Researcher: The site on this HicB-like antitoxin from the Patescibacteria group mixes exposed hydrophobic side chains with glutamates. How does an antibody Fv cover the former without leaving the latter short of polar partners?

The target sequence is: MVKQLILTTKIWKEGRWFVAYSPEFEVASQGKTKEEAEKNLKIAINLFLETAKKKGTLLQILKESGFIKEKNDWLMPSIIIFPFEVKV

The starting Fv, numbered sequentially along each chain, is: VH: DVQLQQSGAELVRPGASVKLSCKASGYTFTSPKMHWVKQTPVHGLEWIGAIDLDSGNSAYSQKFKGKATKTADKSSSTAYMELRSLTSEDSAVYYCTIFAVSYFGLAYWGQGTLVTVSS VL: DIVMTQSPKSMSMSVGERVTLSCKASENVLNLVSWYQQKPEQSPKLLIYGASNRATGVPDRFTGSGSATDFTLTLSSVQAEDLADYYCGQVLSYPRTFGAGTKLELK

Structure prediction before any mutation:
């Protein structure tokens, strides 16, 4: 039923490590490079989703994380990005 | 420097409801999510659920669906949890806690609220 | 749910002894395990995150290790202030789950 999910990912450097984070499920990972951190995050998210599917809680977790089911697909939560100018 | 201040101890009768609060400071309340954890000597630490204070979306452990309802007031940076139909099994210390990305886990904890359910 | 199994339930120690606490997960949790210290009438305090990283201010006598399903917390030389309950918890999956704890007591 669920074919593909689009997730938010933030990656940044903390000290010697890159940290990767997916806020939808509050899953984080790290790596020595940006690419390694992203790879480790995908592994963790896939395992998170596989565990939820085995337990029968995947659809509940998607709804609880703000995904919206539209016809045959799950849509990620709405995200708005706009420039914001401030005087400093 | 994140601080979580919880409401005071509650002494309540069986069958009643109680509403606990957790006020956050030192970060924007809209992120991260606020989590709730129950602690008893018998069962130890049990995750109840979390609420995203921007969207109002709530996740619950199956054990606590129907027992606990989470809400939030974004303007006051306060999360609430209501426990209904109280029994002696609901007597516990209840913590609020926050997932900290830099610590890859639940890192900031409130001081706890003792709930005692007695006849 | 992922079950986190801690052993021993309790342990009596003398100051200066080396202590090893065990935490086993029923399913692969990668390295997404935290260790907490809880003293009487206090909230849990994060000691170790990501299985092996010390939180800010945690003394280096605390060492976490392990991955996948088998995790340990080691105190190289127990101090009087380390007498507390210790919990592991996983943050890979919902629900977040914790072990039953290990009580560390002074002999």
């Amino acid at each position: 039923m669920v074919k593909q999910l689009i997730l938010t990912t933030k990656i940044w450097k903390e000290g010697r490590w890159f940290v990767a984070y997916s806020p939808e499920f509050e899953v984080a990972s790290q790596g020595k490079t940006k690419e390694e951190a992203e790879k480790n995050l995908k592994i963790a998210i896939n395992l998170f989703l596989e565990t939820a599917k085995k337990k029968g809680t995947l659809l509940q977790i998607l709804k609880e994380s703000g995904f919206i089911k539209e016809k045959n697909d799950w849509l990620m939560p709405s995200i708005i990005i706009f420039p914001f100018e401030v005087k400093v | 420097d994140v601080q979580l201040q919880q409401s005071g101890a509650e002494l309540v009768r069986p069958g009643a409801s109680v509403k606990l609060s957790c006020k956050a400071s030192g970060y924007t309340f809209t992120s991260p999510k606020m989590h709730w954890v129950k602690q008893t000597p018998v069962h130890g630490l049990e995750w109840i659920g979390a609420i995203d204070l921007d969207s109002g979306n709530s996740a619950y452990s199956q054990k606590f669906k129907g027992k606990a309802t989470k809400t939030a007031d974004k303007s006051s940076s306060t999360a609430y949890m209501e426990l209904r139909s109280l029994t002696s099994e609901d007597s516990a210390v209840y913590y609020c806690t926050i997932f900290a990305v830099s610590y890859f886990g639940l890192a900031y904890w409130g001081q706890g609220t003792l709930v005692t359910v007695s006849s | 749910d992922i079950v986190m199994t801690q052993s021993p339930k309790s342990m009596s120690m003398s100051v200066g002894e080396r202590v090893t606490l065990s935490c086993k997960a029923s399913e692969n949790v990668l390295n997404l395990v935290s260790w907490y210290q809880q003293k009487p009438e206090q909230s849990p305090k994060l000691l170790i995150y990501g299985a092996s990283n010390r939180a800010t201010g945690v003394p280096d006598r605390f060492t976490g290790s392990g991955s996948a399903t088998d995790f340990t917390l080691t105190l190289s030389s127990v101090q009087a202030e380390d007498l507390a309950d210790y919990y592991c918890g996983q943050v890979l999956s919902y629900p977040r789950t914790f072990g039953a704890g290990t009580k560390l007591e002074l002999k």

Modeller: All structures and outcomes here are computed, with no laboratory measurement behind them.

Researcher: Judge F to R at heavy-chain position 99: does predicted binding drop?

Modeller: Yes, sharply. This CDR-H3 phenylalanine lies against target Y21 and E26, while the arginine variant has no reliable pose. A possible charge pair apparently cannot replace the ring.

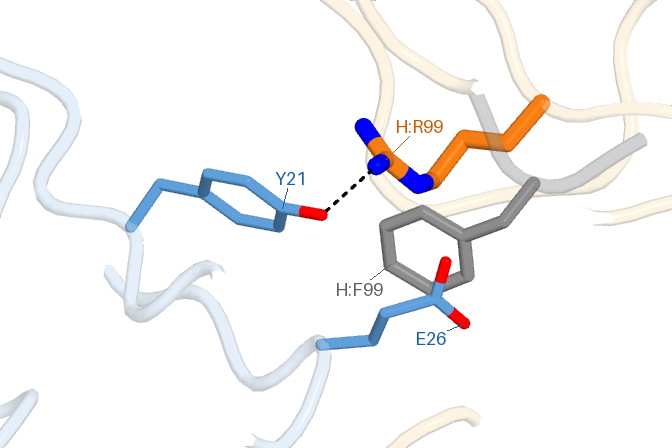
Heavy-chain F to R at position 99 beside target Y21 and E26, with the old side chain gray, the new orange and target residues blue. The close-ups each come from a single predicted structure, whose polar contacts are dashed; the text counts only contacts that most of the models share.

Researcher: What's the verdict on L to F at light-chain position 92?

Modeller: Unfavorable: weaker predicted binding. In CDR-L3, leucine rests on the target helix at A44 and L47. Phenylalanine leaves the docking uncertain, perhaps through excess bulk.

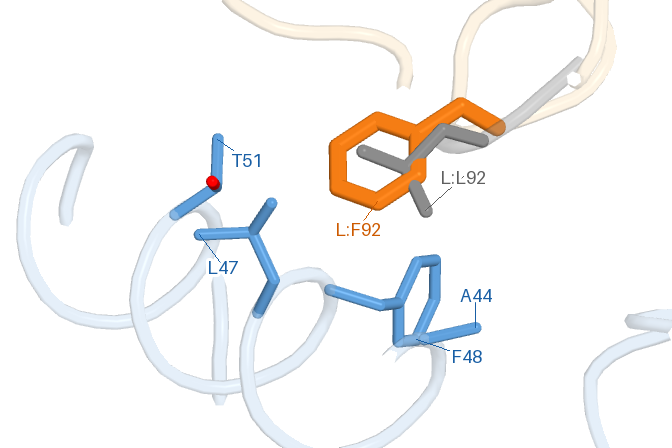
Light-chain L to F at position 92, with target A44, L47, F48 and T51.

Researcher: Is L to F at light-chain position 32 bad news?

Modeller: Yes, modelled binding suffers. This CDR-L1 leucine grazes target A28 and A44, and phenylalanine presses against both, so added contact doesn't explain the loss.

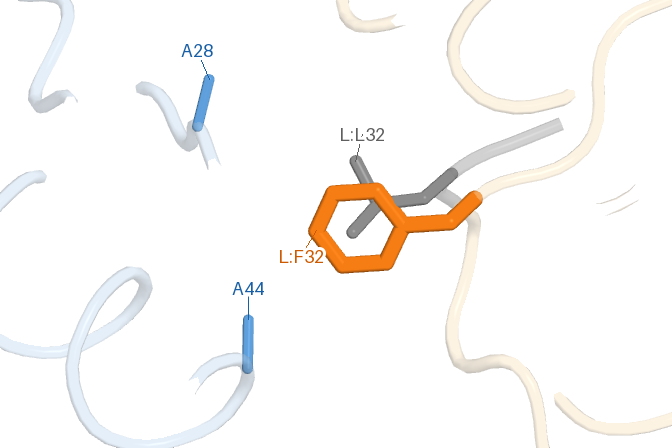
Light-chain L to F at position 32, with target A28 and A44.

Researcher: Would a candidate combining V to T at heavy-chain position 101, L to S at light-chain position 92 and Y to G at light-chain position 94 improve on the current lead?

Modeller: No, a large predicted setback. Originally, valine meets target W12 and Y21, leucine A44 and L47, and tyrosine F48. No dependable pose remains, plausibly because so much hydrophobic surface disappears together.

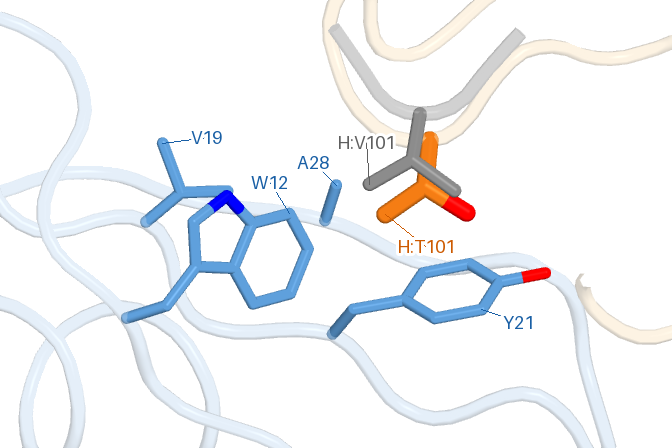
Heavy-chain V to T at position 101, laid onto the earlier pose, with target W12, V19, Y21 and A28.

Researcher: Does L to Y at light-chain position 30 lower predicted binding?

Modeller: Yes, steeply. This CDR-L1 leucine nestles against target I43, A44 and L47. The tyrosine variant cannot be placed confidently, suggesting that a large, polar-tipped ring suits this patch poorly.

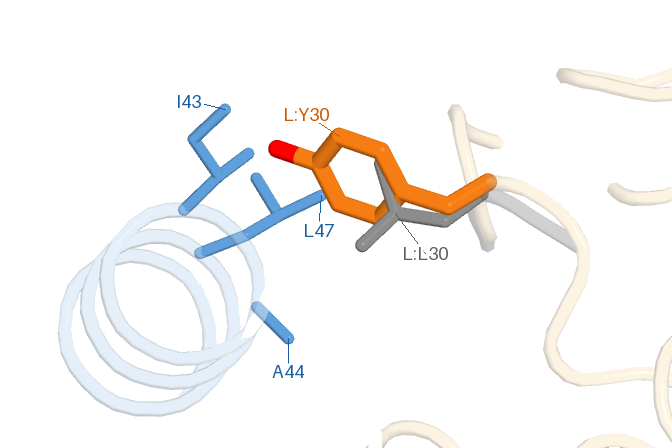
Light-chain L to Y at position 30, laid onto the earlier pose, with target I43, A44 and L47.

Researcher: How does H to R at heavy-chain position 35 fare?

Modeller: Unfavorably: computed binding weakens. This CDR-H1 histidine hydrogen-bonds to target E26. Arginine offers complementary charge but gives no trustworthy pose, possibly because it is too long.

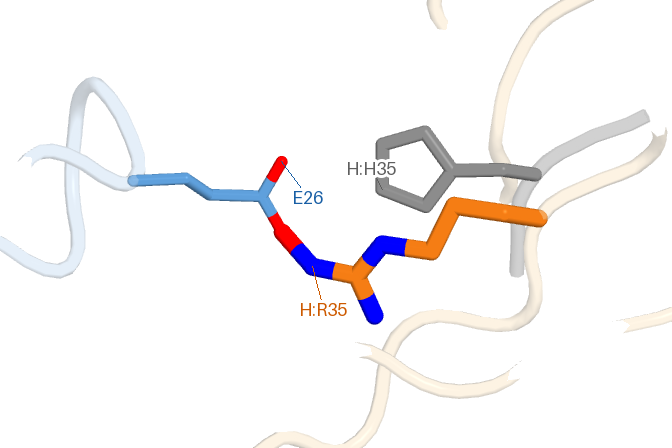
Heavy-chain H to R at position 35, with target E26.

Researcher: Is there any harm in combining S to Y at heavy-chain position 58, N to S at light-chain position 28 and Y to M at light-chain position 94?

Modeller: Yes, predicted binding falls. Positions 58 and 28 still only brush target E64 and L47, respectively. Methionine keeps the contact with target F48 and hydrogen-bonds through its backbone to K55. Elsewhere, heavy-chain Q62 gains a bond to target Q60, while heavy-chain F104 leaves target S29. No single replacement can be blamed.

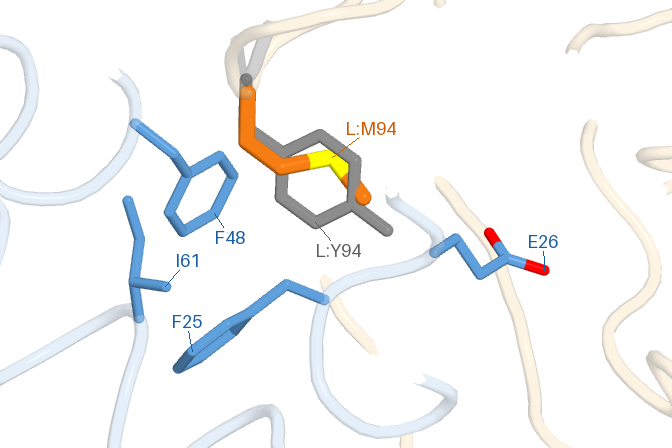
Light-chain Y to M at position 94, with target F25, E26, F48 and I61.

Researcher: Would F to V at heavy-chain position 104 be an upgrade?

Modeller: No, a predicted setback. In CDR-H3, phenylalanine spans target V19, A28, S29 and Q30; valine, probably too short, reaches only A28. Despite new contacts elsewhere, including light-chain N53 bonding to target Q30, the binder also loses packing on Y21 and F48.

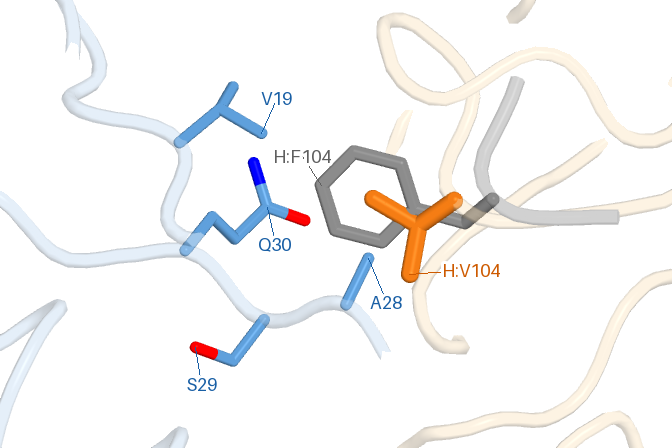
Heavy-chain F to V at position 104, with target V19, A28, S29 and Q30.

Researcher: Take N to Y at heavy-chain position 57, V to W at heavy-chain position 101 and N to S at light-chain position 53. Does predicted binding drop?

Modeller: Yes, greatly. Heavy-chain N57 skims target E64 through G66, and light-chain N53 skims Q30. Tryptophan may overcrowd valine's place beside target W12 and Y21, but the pose is unreliable and the replacements are inseparable.

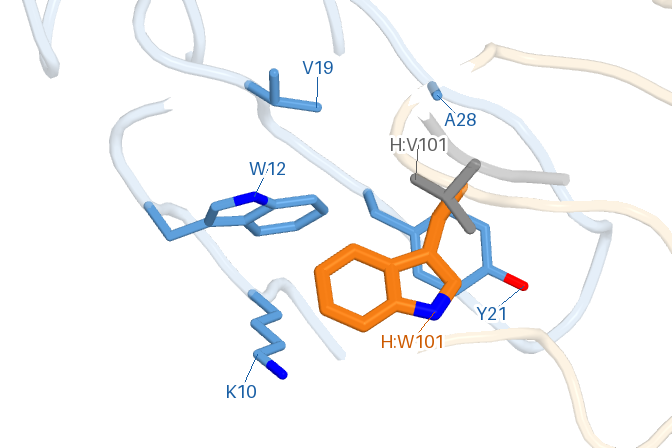
Heavy-chain V to W at position 101, with target W12, V19, Y21 and A28.

Researcher: What's the verdict on F to M at heavy-chain position 104?

Modeller: Favorable: stronger predicted binding, making this the current lead. Methionine gives up target V19 but retains A28, S29 and Q30, plausibly combining flexibility with the reach valine lacks. Light-chain N53 bonds to target Q30, though it does so with valine too.

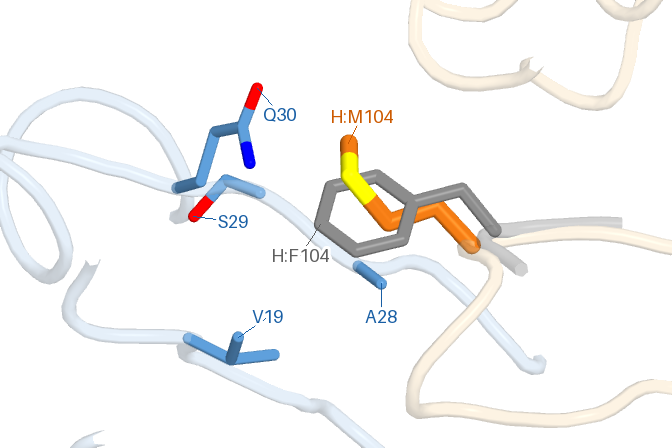
Heavy-chain F to M at position 104, with target V19, A28, S29 and Q30.

Researcher: On this background, is L to F at light-chain position 32 bad news?

Modeller: Yes, modelled binding declines. Light touches on target V27, A28 and A44 become full packing, but heavy-chain M104 loses target S29 and light-chain N53 loses Q30. The ring may disturb its neighbours.

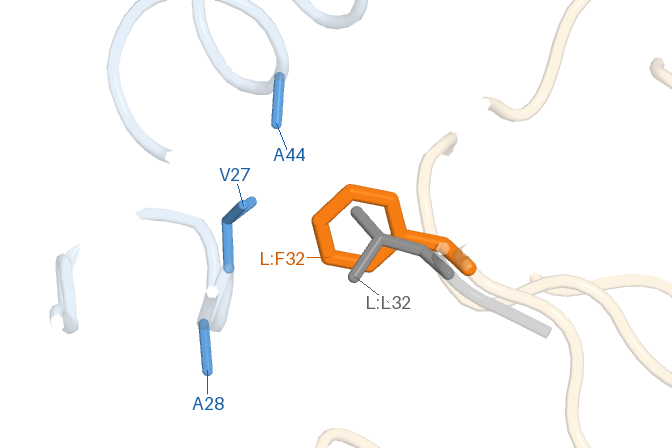
Light-chain L to F at position 32, with target V27, A28 and A44.

Researcher: Would S to A at light-chain position 93 beat the current lead?

Modeller: No, the predicted change is lateral, so serine stays. It rests on target T51, whereas alanine just grazes F48 and T51. The hydroxyl seems dispensable.

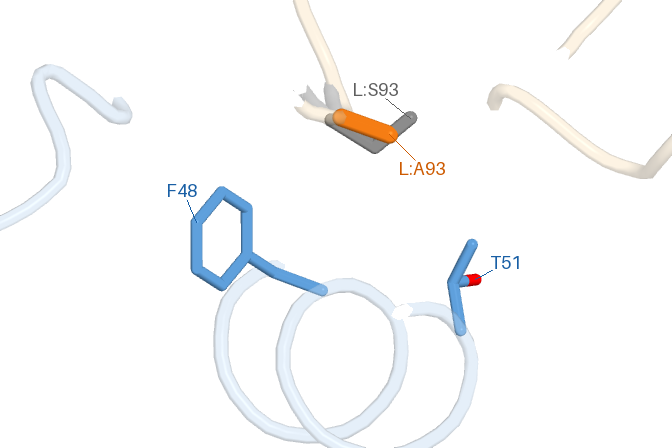
Light-chain S to A at position 93, with target F48 and T51.

Researcher: Does S to A at heavy-chain position 58 reduce predicted binding?

Modeller: No, it holds steady, and the replacement isn't kept. Either residue at this CDR-H2 position hardly reaches target E64, so little appears at stake.

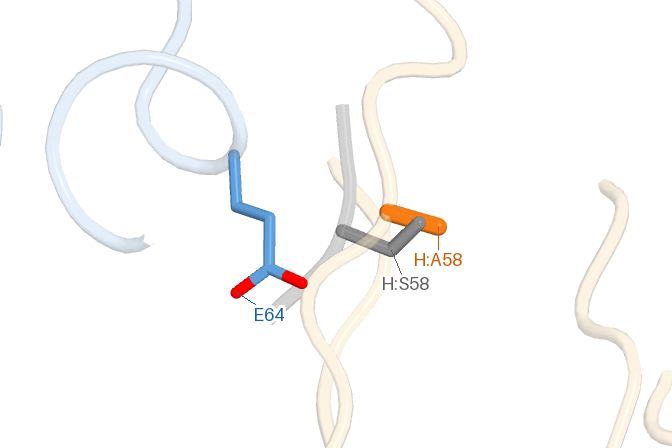
Heavy-chain S to A at position 58, with target E64.

Researcher: How does L to F at light-chain position 92 fare in the current lead?

Modeller: Predicted binding is much weaker. The ring keeps target L47 but trades A44 for F48. Light-chain L30 loses target I43, light-chain R96 loses its bond to the F25 backbone, and the salt bridge to target K55 passes from light-chain D1 to E27. Extra bulk seemingly shifts the fit along the helix.

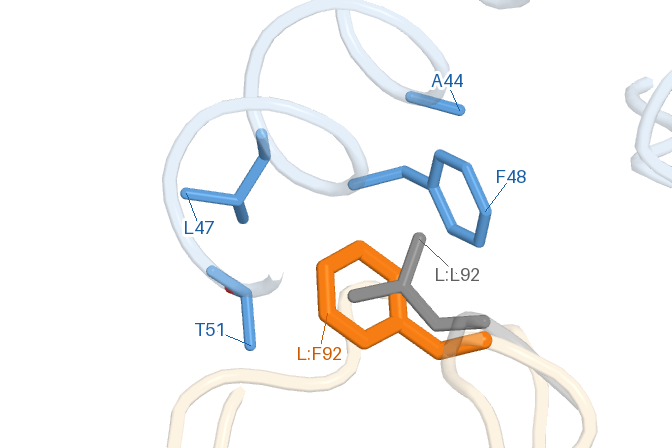
Light-chain L to F at position 92, with target A44, L47, F48 and T51.

Researcher: Is A to M at heavy-chain position 59 bad news?

Modeller: No, good news: predicted binding rises, and this becomes the current lead. In CDR-H2, alanine now only grazes target E64, while methionine packs against it, perhaps along its nonpolar stem. Light-chain N28 and Y94 also settle against target L47 and F25, respectively.

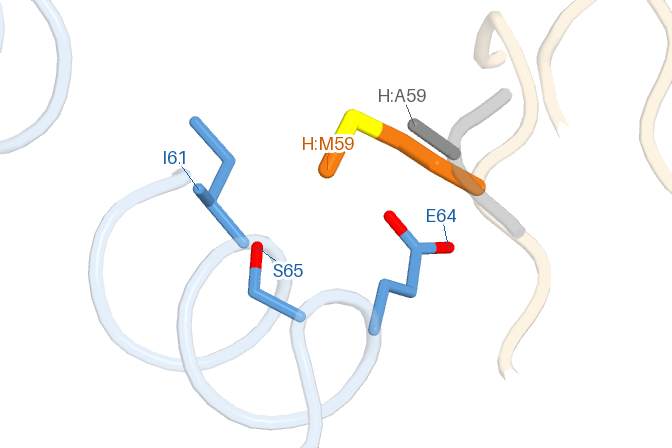
Heavy-chain A to M at position 59, with target I61, E64 and S65.

Researcher: Would F to Y at heavy-chain position 99 improve matters?

Modeller: No, predicted binding is about level, so phenylalanine stays. Tyrosine still covers target Y21 and E26, exchanging packing on A28 for hydrogen bonds to the E26 and A28 backbone. Those may merely repay the cost of taking its hydroxyl out of water.

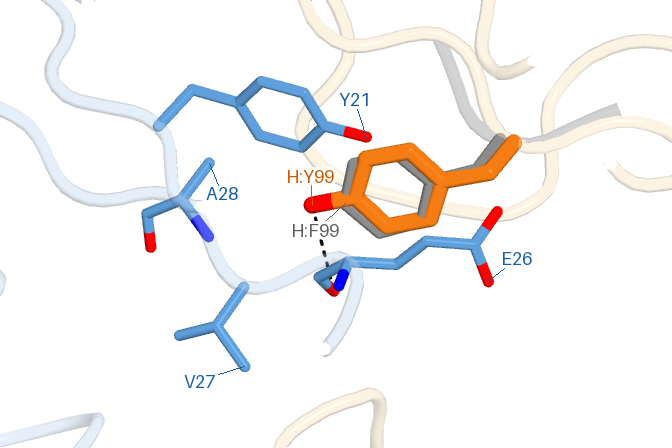
Heavy-chain F to Y at position 99, with target Y21, E26, V27 and A28.

Researcher: Judge K to R at heavy-chain position 33, with S to Y at light-chain position 93 and Y to R at light-chain position 94: does predicted binding drop?

Modeller: No, it climbs, and all are kept. In CDR-H1, R33 preserves lysine's contacts with target E26 and the E24 backbone, adding a salt bridge to E26 and a bond to the P23 backbone. Y93 covers target L47, F48 and T51, which serine scarcely engages. R94 keeps target F48 and I61, gives up F25 and K55, and hydrogen-bonds to S65. Light-chain N28 slips off target L47. Charge pairing and wider helix coverage may both help, but the credit cannot be divided.

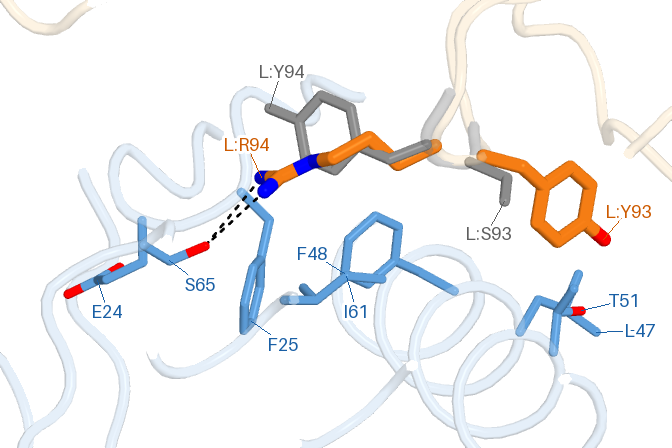
Light-chain Y to R at position 94 and S to Y at position 93, with target F25, L47, F48, T51, I61 and S65.

Researcher: Which design is best overall?

Modeller: That candidate, carrying heavy-chain R33, M59 and M104 and light-chain Y93 and R94. Its interface is confidently modelled, and its predicted binding far exceeds the start's.

Its sequence is: VH: DVQLQQSGAELVRPGASVKLSCKASGYTFTSPRMHWVKQTPVHGLEWIGAIDLDSGNSMYSQKFKGKATKTADKSSSTAYMELRSLTSEDSAVYYCTIFAVSYMGLAYWGQGTLVTVSS VL: DIVMTQSPKSMSMSVGERVTLSCKASENVLNLVSWYQQKPEQSPKLLIYGASNRATGVPDRFTGSGSATDFTLTLSSVQAEDLADYYCGQVLYRPRTFGAGTKLELK

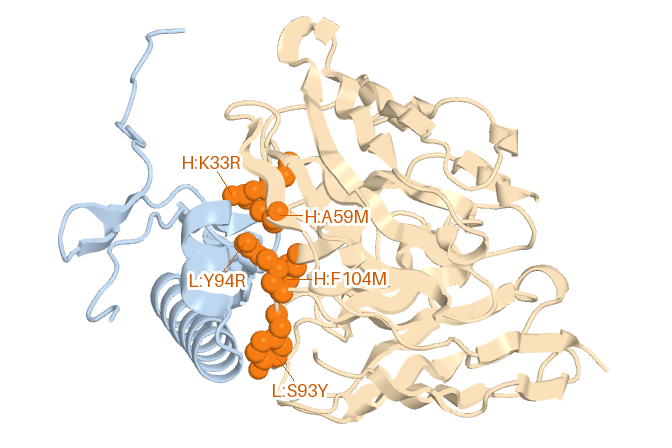
The final complex, with the target pale blue, the binder pale orange and side chains that differ from the start as orange spheres.

Researcher: What does this target want from a binder?

Modeller: On the heavy chain, the predictions favor an aromatic ring at 99 against target Y21, and long, flexible methionines at 104 and 59 against A28 through Q30 and E64. Compact V101 meets target W12 and Y21, while S31, R33 and H35 give target E26 polar partners.

On the light chain, they favor leucines at 30 and 92 against the target's hydrophobic helix, with Y93 and R94 around F48, although those, like heavy-chain R33, are supported only as a group.

They disfavor aromatic rings at light-chain 30, 32 and 92, a short side chain at heavy-chain 104, and arginine at heavy-chain 35 or 99, even with a glutamate nearby.